Interviewer: The starting design is a 69-residue minibinder against a DUF6951 family protein from Candidatus Methanomassiliicoccus intestinalis.

Target: MATVVAHMRICDKTHTITATKRSDGDLEIKIASDCPKVAAYGENLGTLSLLDITDYEHSKINAAEMRKDISPTCISPIAIFNAAWLEMGMISQSLAQKVKENSIEFKSEEL

Starting design: SRLRRLIAIMRQVADNQDPEDAEKAKETFKRLLDQLKKEGSPDGPEFRRFLKEAREILERFEEIIKQRQ

A model of the two together, with the target as the first chain:
Amino acid sequence: MATVVAHMRICDKTHTITATKRSDGDLEIKIASDCPKVAAYGENLGTLSLLDITDYEHSKINAAEMRKDISPTCISPIAIFNAAWLEMGMISQSLAQKVKENSIEFKSEEL
Amino acid sequence: SRLRRLIAIMRQVADNQDPEDAEKAKETFKRLLDQLKKEGSPDGPEFRRFLKEAREILERFEEIIKQRQ
Repeated sequence: MATVVAHMRICDKTHTITATKRSDGDLEIKIASDCPKVAAYGENLGTLSLLDITDYEHSKINAAEMRKDISPTCISPIAIFNAAWLEMGMISQSLAQKVKENSIEFKSEEL
Repeated sequence: SRLRRLIAIMRQVADNQDPEDAEKAKETFKRLLDQLKKEGSPDGPEFRRFLKEAREILERFEEIIKQRQ
């Protein structure tokens, strides 16, 4: 299984996402979050197929009814893709261990 | 199209793979191709071209795997 942690500092929430490959080759997604909306989103996702993690236009992860209560700026959907890709070998495990994180940094012109 | 986007994804993954981890990525994409065949994608020149390109990328995964020390 693979685990990623999304730290949403702007809203002060943490999403812990675990992706586990099932014997049938589909993915089980579990989300532990202190955001009730993201927690419910995780419960409603259930099992994902390989097409759910590669065909992003038609993915359950991005479905309007699944994301209706999720802020457009929330990174939990992206974190699910990253956890799933890591579990399925689409992100190198050794490279992930080396770099540790991706980030979105707010920049301002000062000093 | 969906098929062009999937090829772009496979190529991106191959370009960014560590040789030590490339076997798992190769297996994942072989399974994805099997799923697309089962979904009954129309047999035609576009799908045959997609399969040819996908096979070439799988061969690239094999080359990456061989780069292990």

How does the binder sit?

Designer: All structures and outcomes here are computed, so experiments might tell a different story about binding. The binder's first two helices face the target. On helix 1, R2 touches target D55, R5 forms a salt bridge with target E57, and L6, I9 and V13 cover target T54, W85 and M90. In the following loop, Q17 hydrogen bonds to the backbone of target G89, and D18 to target S94.

On helix 2, D21 hydrogen bonds along target S92, Q93 and S94, while K24 and T28 bond to the backbone of target E87 and M88, respectively. Binder F29 rests on target M90, and binder R31, L32 and Q35 gather around target L50 and L51.

Interviewer: What does D21H do in the binder?

Designer: Predicted affinity is about the same. Histidine gives up aspartate's hydrogen bonds to target S92 and S94 but still touches and bonds to target Q93. A new salt bridge from binder E27 to target K21 may compensate. The starting design remains the parent sequence, which changes only when a mutant ranks better.

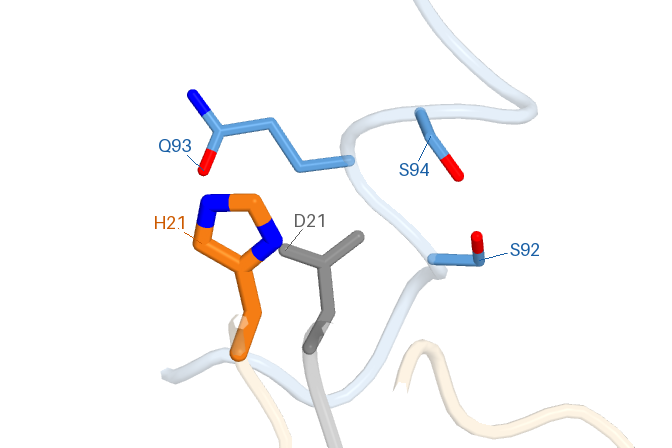
D21H beside target S92, Q93 and S94, with the old side chain gray, the new one orange and target residues blue. In every panel, a dashed line is a polar contact in that particular model; some don't hold up in repeat predictions, and the text doesn't count them.

Interviewer: And I9T/R31Q?

Designer: That mutant ranks level with the parent sequence. The smaller, more polar threonine keeps target W85 but loses T54, and glutamine only grazes target G25 and L50, where arginine packs. Those contacts seem dispensable.

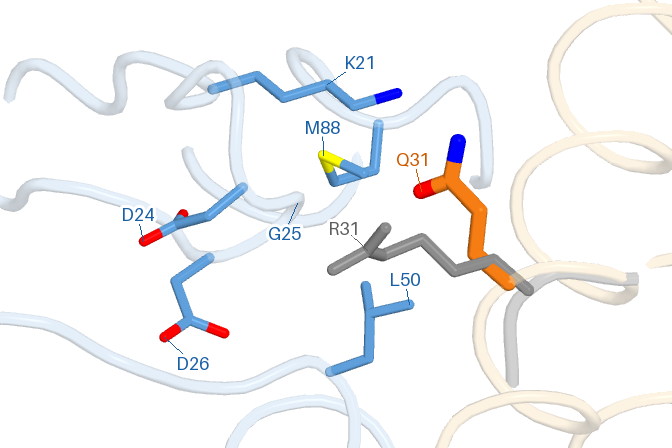
R31Q near target K21, G25, L50 and M88.

Interviewer: How does A25L/F29S fare?

Designer: It ranks worse. In the parent sequence, A25 just reaches target M88 and G89, and F29 lies against target M90. The mutant cannot be placed reliably, so its contacts are unknown. Leucine may crowd a tight space, or losing the aromatic ring may undermine packing.

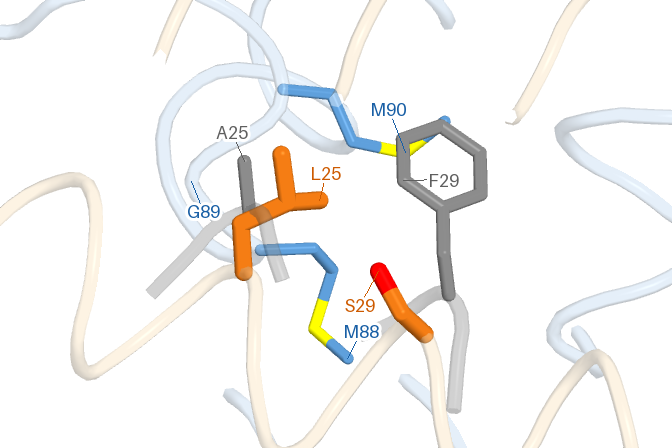
A25L/F29S with target M88, G89 and M90.

Interviewer: What about R5E/L32Q?

Designer: It is a poorer predicted binder, with no dependable bound arrangement. Glutamate puts a negative charge where arginine pairs with target E57, and glutamine puts a polar group where leucine meets target L50, L51 and T54. Either could be responsible.

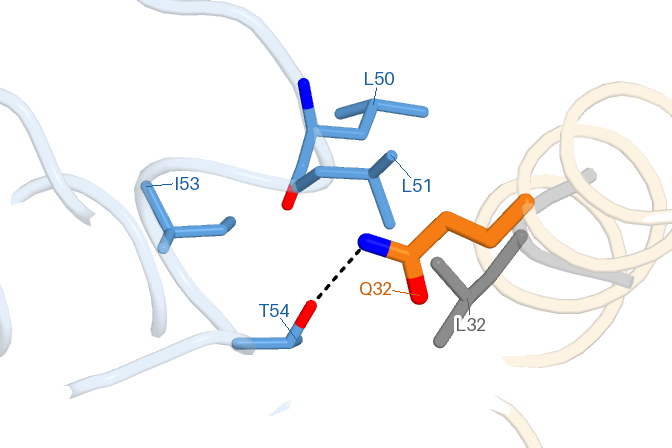
L32Q among target L50, L51, I53 and T54.

Interviewer: Around the end of helix 1, what comes of N16Y/Q17K?

Designer: The pair is computed to be neutral. Tyrosine settles against target S92, whereas asparagine only brushes target L95. Lysine loses glutamine's bond to target G89 and finds no lasting partner. Elsewhere, binder E27 pairs with target K21, while binder V13 and D21 shed contacts, so gains and losses may cancel.

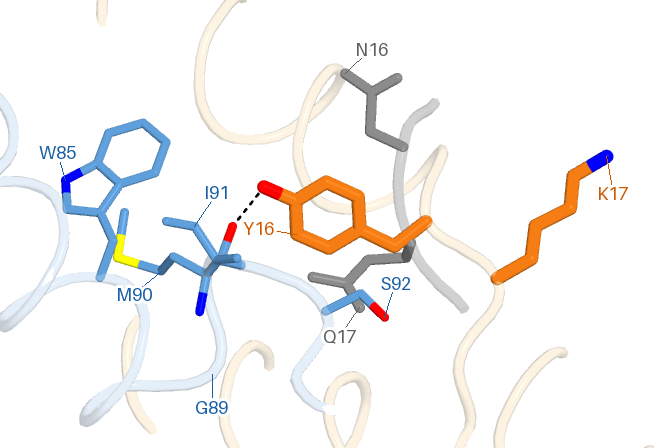
N16Y/Q17K near target W85, G89 and S92.

Interviewer: What happens with L6I/R31A?

Designer: It ranks better and becomes the parent sequence. The contacts don't explain why. Isoleucine only skims target T54, where leucine packs, and alanine leaves target G25 and hardly reaches L50. Binder F29 also loses target M90. Alanine suits helices and is less costly to immobilize than arginine, but neither mutation appears alone, so neither can take the credit.

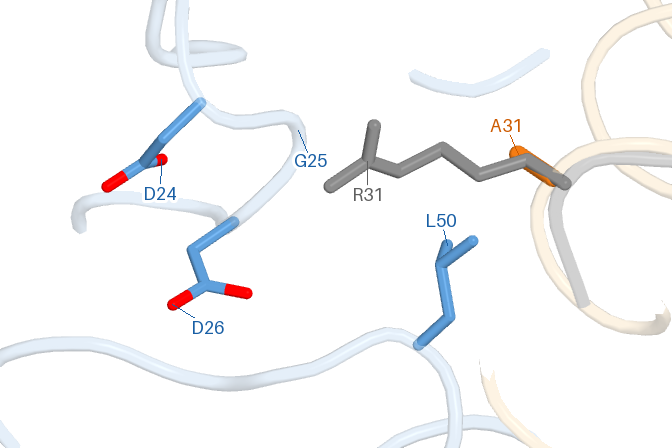
R31A with target D24, G25, D26 and L50.

Interviewer: On that background, how is Q17F/D21V?

Designer: Predicted affinity is far lower. Phenylalanine loses the bond to target G89 without making a stable contact. Valine cannot reproduce aspartate's hydrogen bonds to target S92, Q93 and S94, and binder D18 shifts its bond from target S94 to S92. Since histidine is tolerated at binder position 21, losing all side-chain hydrogen bonding there is a plausible cause, though Q17F may contribute.

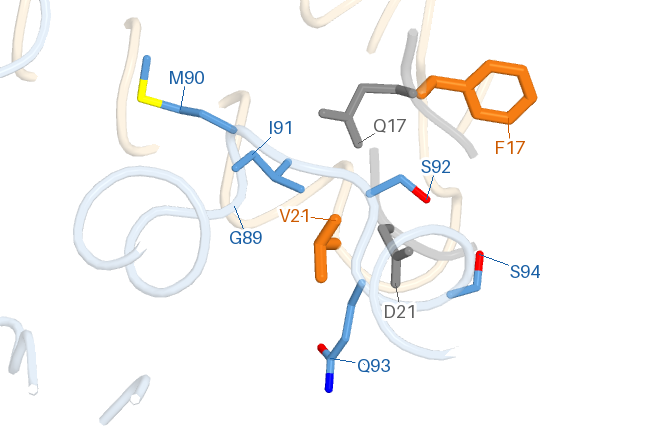
Q17F/D21V along target G89 through S94.

Interviewer: And Q17M by itself?

Designer: This mutation is computed to be favorable and is carried forward. Methionine trades the backbone bond with target G89 for packing against target S92. The backbone of binder D18 now bonds to that serine, binder E20 bonds to target S94, and binder F29 regains target M90, although binder I9 loses target Y56. A flexible, nonpolar side chain may help the loop settle, since neither lysine nor phenylalanine holds a contact here in its own mutant.

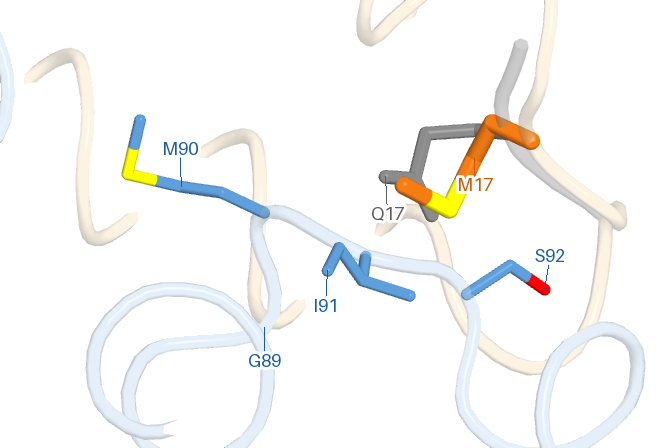
Q17M beside target G89, M90, I91 and S92.

Interviewer: What does I9V/E27N give?

Designer: No real change in rank. Valine is a carbon shorter than isoleucine yet still reaches target T54 and W85, and neither residue at binder position 27 engages the target steadily. Binder R5 and Q12 pick up target H58 and W85, respectively, while binder Q35 loses target L51.

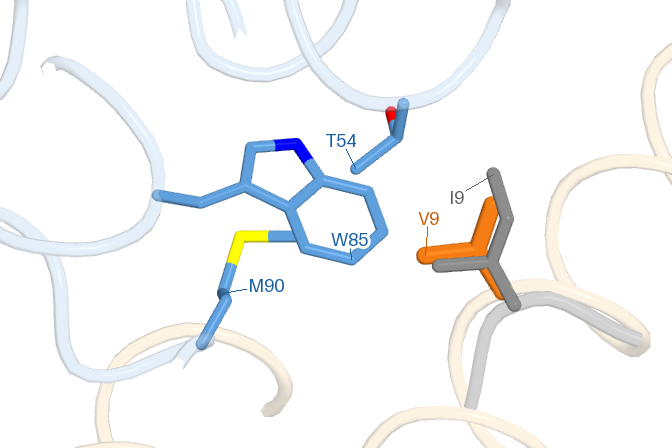
I9V with target T54, W85 and M90.

Interviewer: How about A25I?

Designer: It ranks far worse. Isoleucine presses on target G89, which alanine scarcely touches, and the neighboring contacts rearrange. Binder M17 leaves target S92, binder D18 swaps its backbone bond to that serine for other contacts, and binder E20 loses its bond to target S94. The branched bulk probably pushes this region out of place, which would also fit the A25L/F29S result.

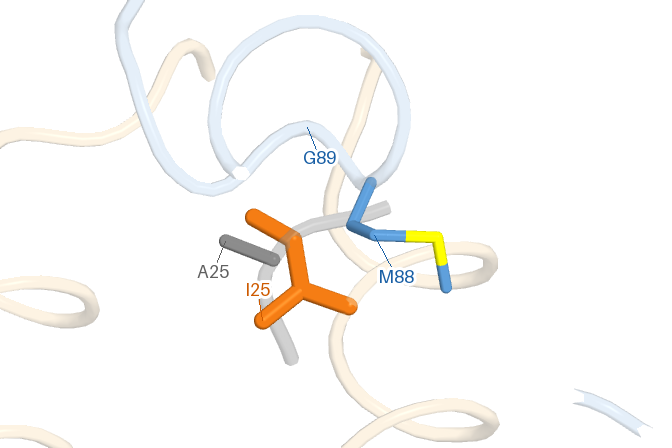
A25I facing target M88 and G89.

Interviewer: What is the outcome for D18N/K24F?

Designer: It is an equally good predicted binder, as near as can be told. Asparagine keeps aspartate's bonds to target S92 and S94, suggesting that the charge is unnecessary. Phenylalanine replaces lysine's backbone bond to target E87 with packing and still covers target M88 and G89.

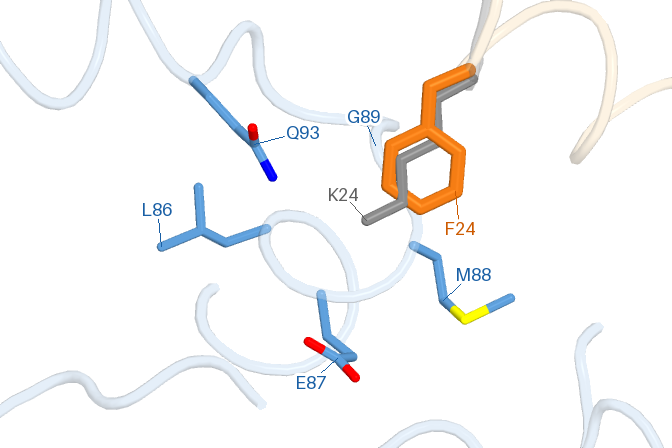
K24F near target E87, M88, G89 and Q93.

Interviewer: And G40N?

Designer: The ranking hardly moves. This binder loop position makes no persistent target contact as either glycine or asparagine.

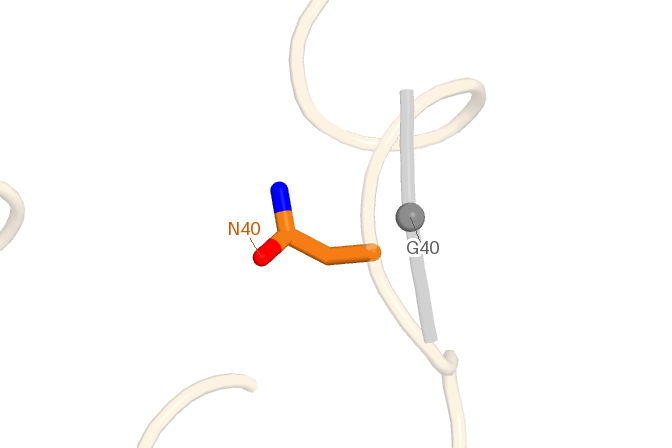
G40N, with no target residue close enough to be drawn.

Interviewer: Where does D21N/L32R land?

Designer: It is a far poorer predicted binder, and its placement on the target is uncertain. Asparagine removes the charge facing target S92, Q93 and S94, though it can still hydrogen bond. Arginine brings a charge to where leucine meets target L50 and L51. Given R5E/L32Q and the tolerated D21H, I suspect L32R more, but the effects aren't separated.

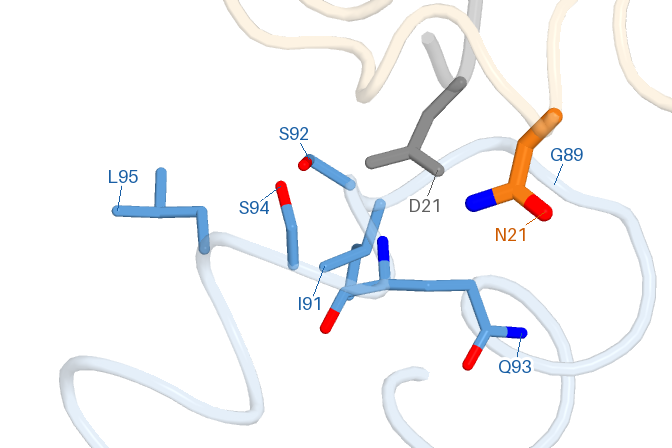
D21N near target S92, Q93, S94 and L95.

Interviewer: What follows from D18L/Q35I?

Designer: Predicted affinity is higher, and this mutant becomes the parent sequence. Leucine keeps the bond from its own backbone to target S92 and exchanges a hydrogen bond with target S94 for packing on S94 and L95. Isoleucine reaches target L50 as well as L51, which glutamine already touches. Binder D21 adds packing on target S94, while binder L36 loses target L51. Covering target leucines at both ends of helix 2 plausibly helps, though either mutation could dominate.

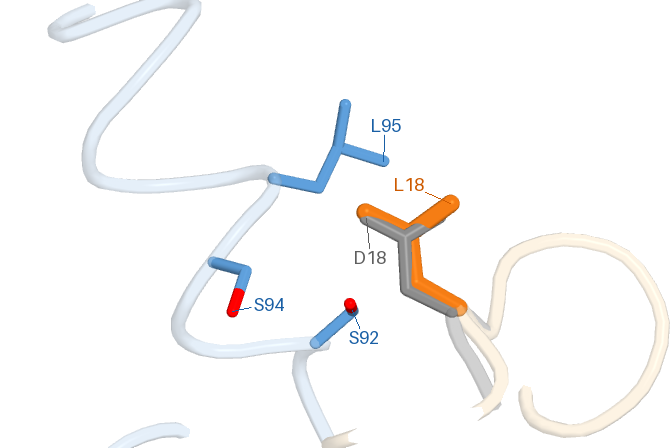
D18L with target S92, S94 and L95.

Interviewer: How does I9V/K24Q compare with that?

Designer: They rank about equally. Valine retains target T54 and W85. Glutamine preserves lysine's backbone bond to target E87 and its packing on M88 and G89, and adds a hydrogen bond to target Q93. Binder L36 also regains target L51, without evident benefit.

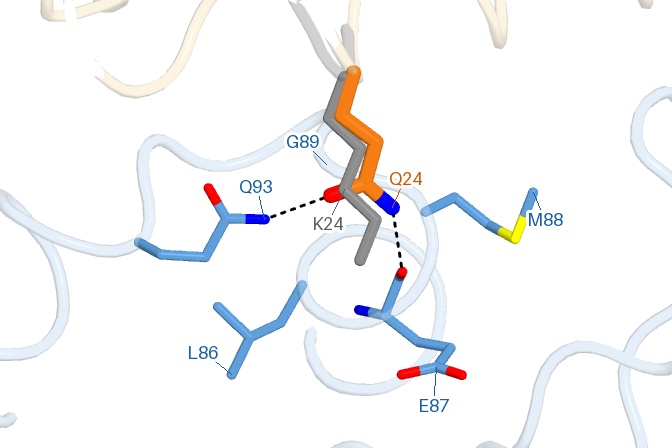
K24Q beside target E87, M88, G89 and Q93.

Interviewer: And K24Q/I57V?

Designer: Predicted affinity is essentially unchanged. Glutamine again adds the bond to target Q93, and binder position 57, on helix 3, has no regular target contact with either side chain. Binder L36 gains target L51 as binder R5 loses target Y56.

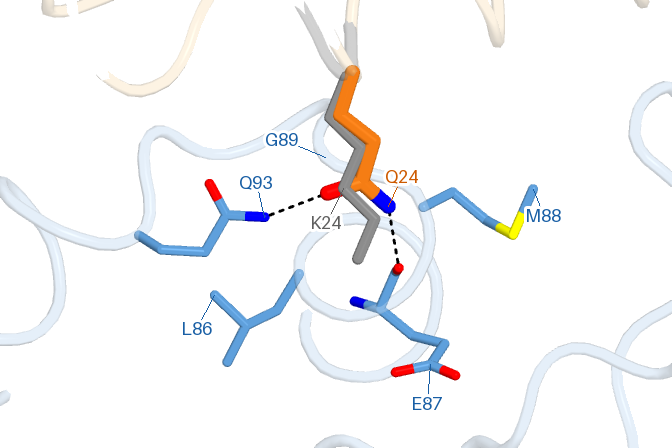
K24Q with target L86 through G89 and Q93.

Interviewer: What does K24Q do alone?

Designer: It is computed to be neutral. It keeps lysine's contacts and adds the bond to target Q93. A hydrogen bond that merely replaces bonds to water often yields little, which may be the case here.

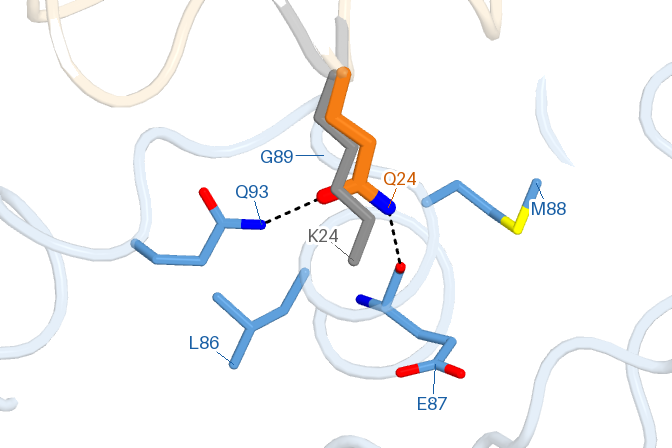
K24Q and nearby target residues, including E87 and Q93.

Interviewer: And when it is K24Q/L36I?

Designer: That ranks neither better nor worse. Glutamine behaves as before, and isoleucine, like leucine, only brushes target L51, so the different branching seems to matter little.

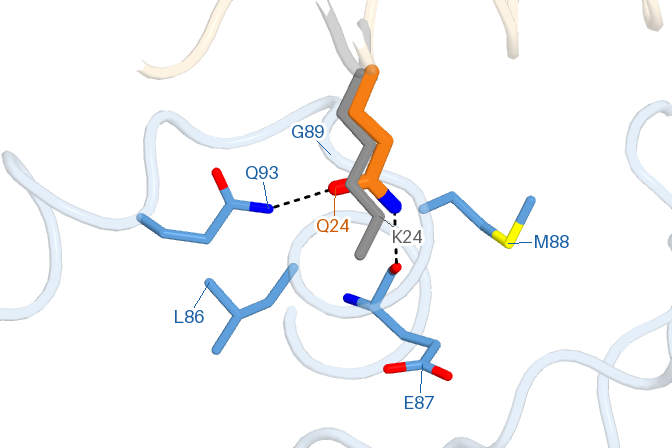
K24Q near target L86, E87, M88, G89 and Q93.

Interviewer: What about I9V alone?

Designer: It is a comparable predicted binder, so the parent sequence stands. Valine still lies against target T54 and W85, while binder Q12 gains target W85 and binder L36 gains target L51. Isoleucine's extra carbon appears unnecessary.

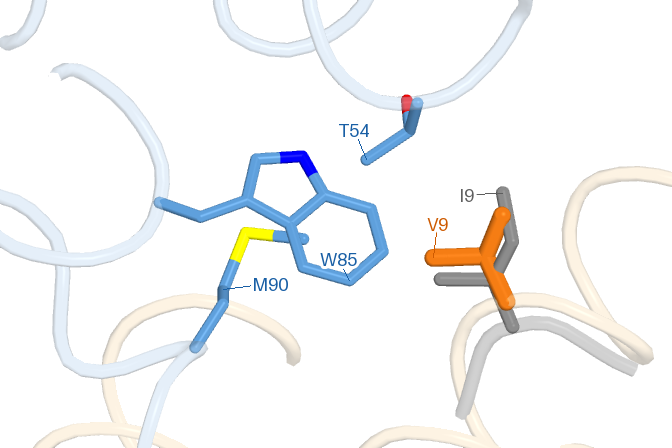
I9V facing target T54, W85 and M90.

Interviewer: Which design is best overall?

Designer: The one carrying L6I/Q17M/D18L/R31A/Q35I. It ranks far better than the starting design, and its interface is predicted with confidence.

Its sequence is: SRLRRIIAIMRQVADNMLPEDAEKAKETFKALLDILKKEGSPDGPEFRRFLKEAREILERFEEIIKQRQ

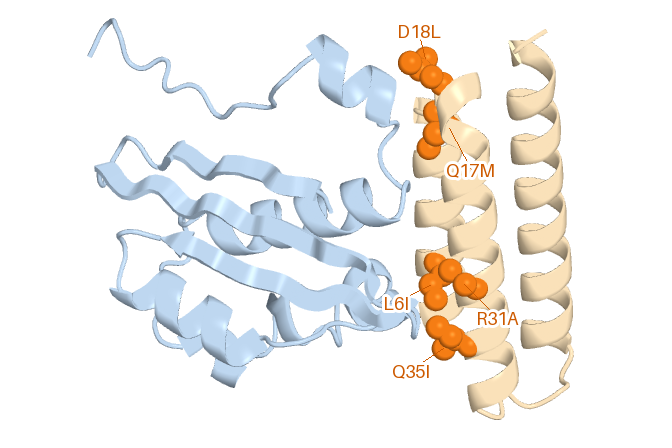
The whole final complex, with the target pale blue, the binder pale orange and side chains that differ from the start as orange spheres.

Interviewer: So what does this target want from a binder?

Designer: The predictions favor nonpolar side chains over the target's hydrophobic patches: binder I9, V13 and F29 around target W85 and M90, binder L32 and I35 on target L50 and L51, and binder L18 on target L95. Methionine at binder position 17, against target S92, is the one gain traceable to a single mutation.

Among polar contacts, they favor keeping a hydrogen-bonding side chain at binder position 21, facing target S92 through S94. The best design also pairs binder R2 and R5 with target D55 and E57, and bonds binder K24 and T28 to the target backbone, although the need for these isn't established. Binder position 24 accepts glutamine or phenylalanine, and position 9 accepts valine or threonine.

The clearest thing to avoid is bulk at binder position 25, where the predictions favor alanine opposite target G89. With less certainty, because the mutations come in pairs, they also disfavor polar or charged residues at binder position 32 and a nonpolar one such as valine at position 21.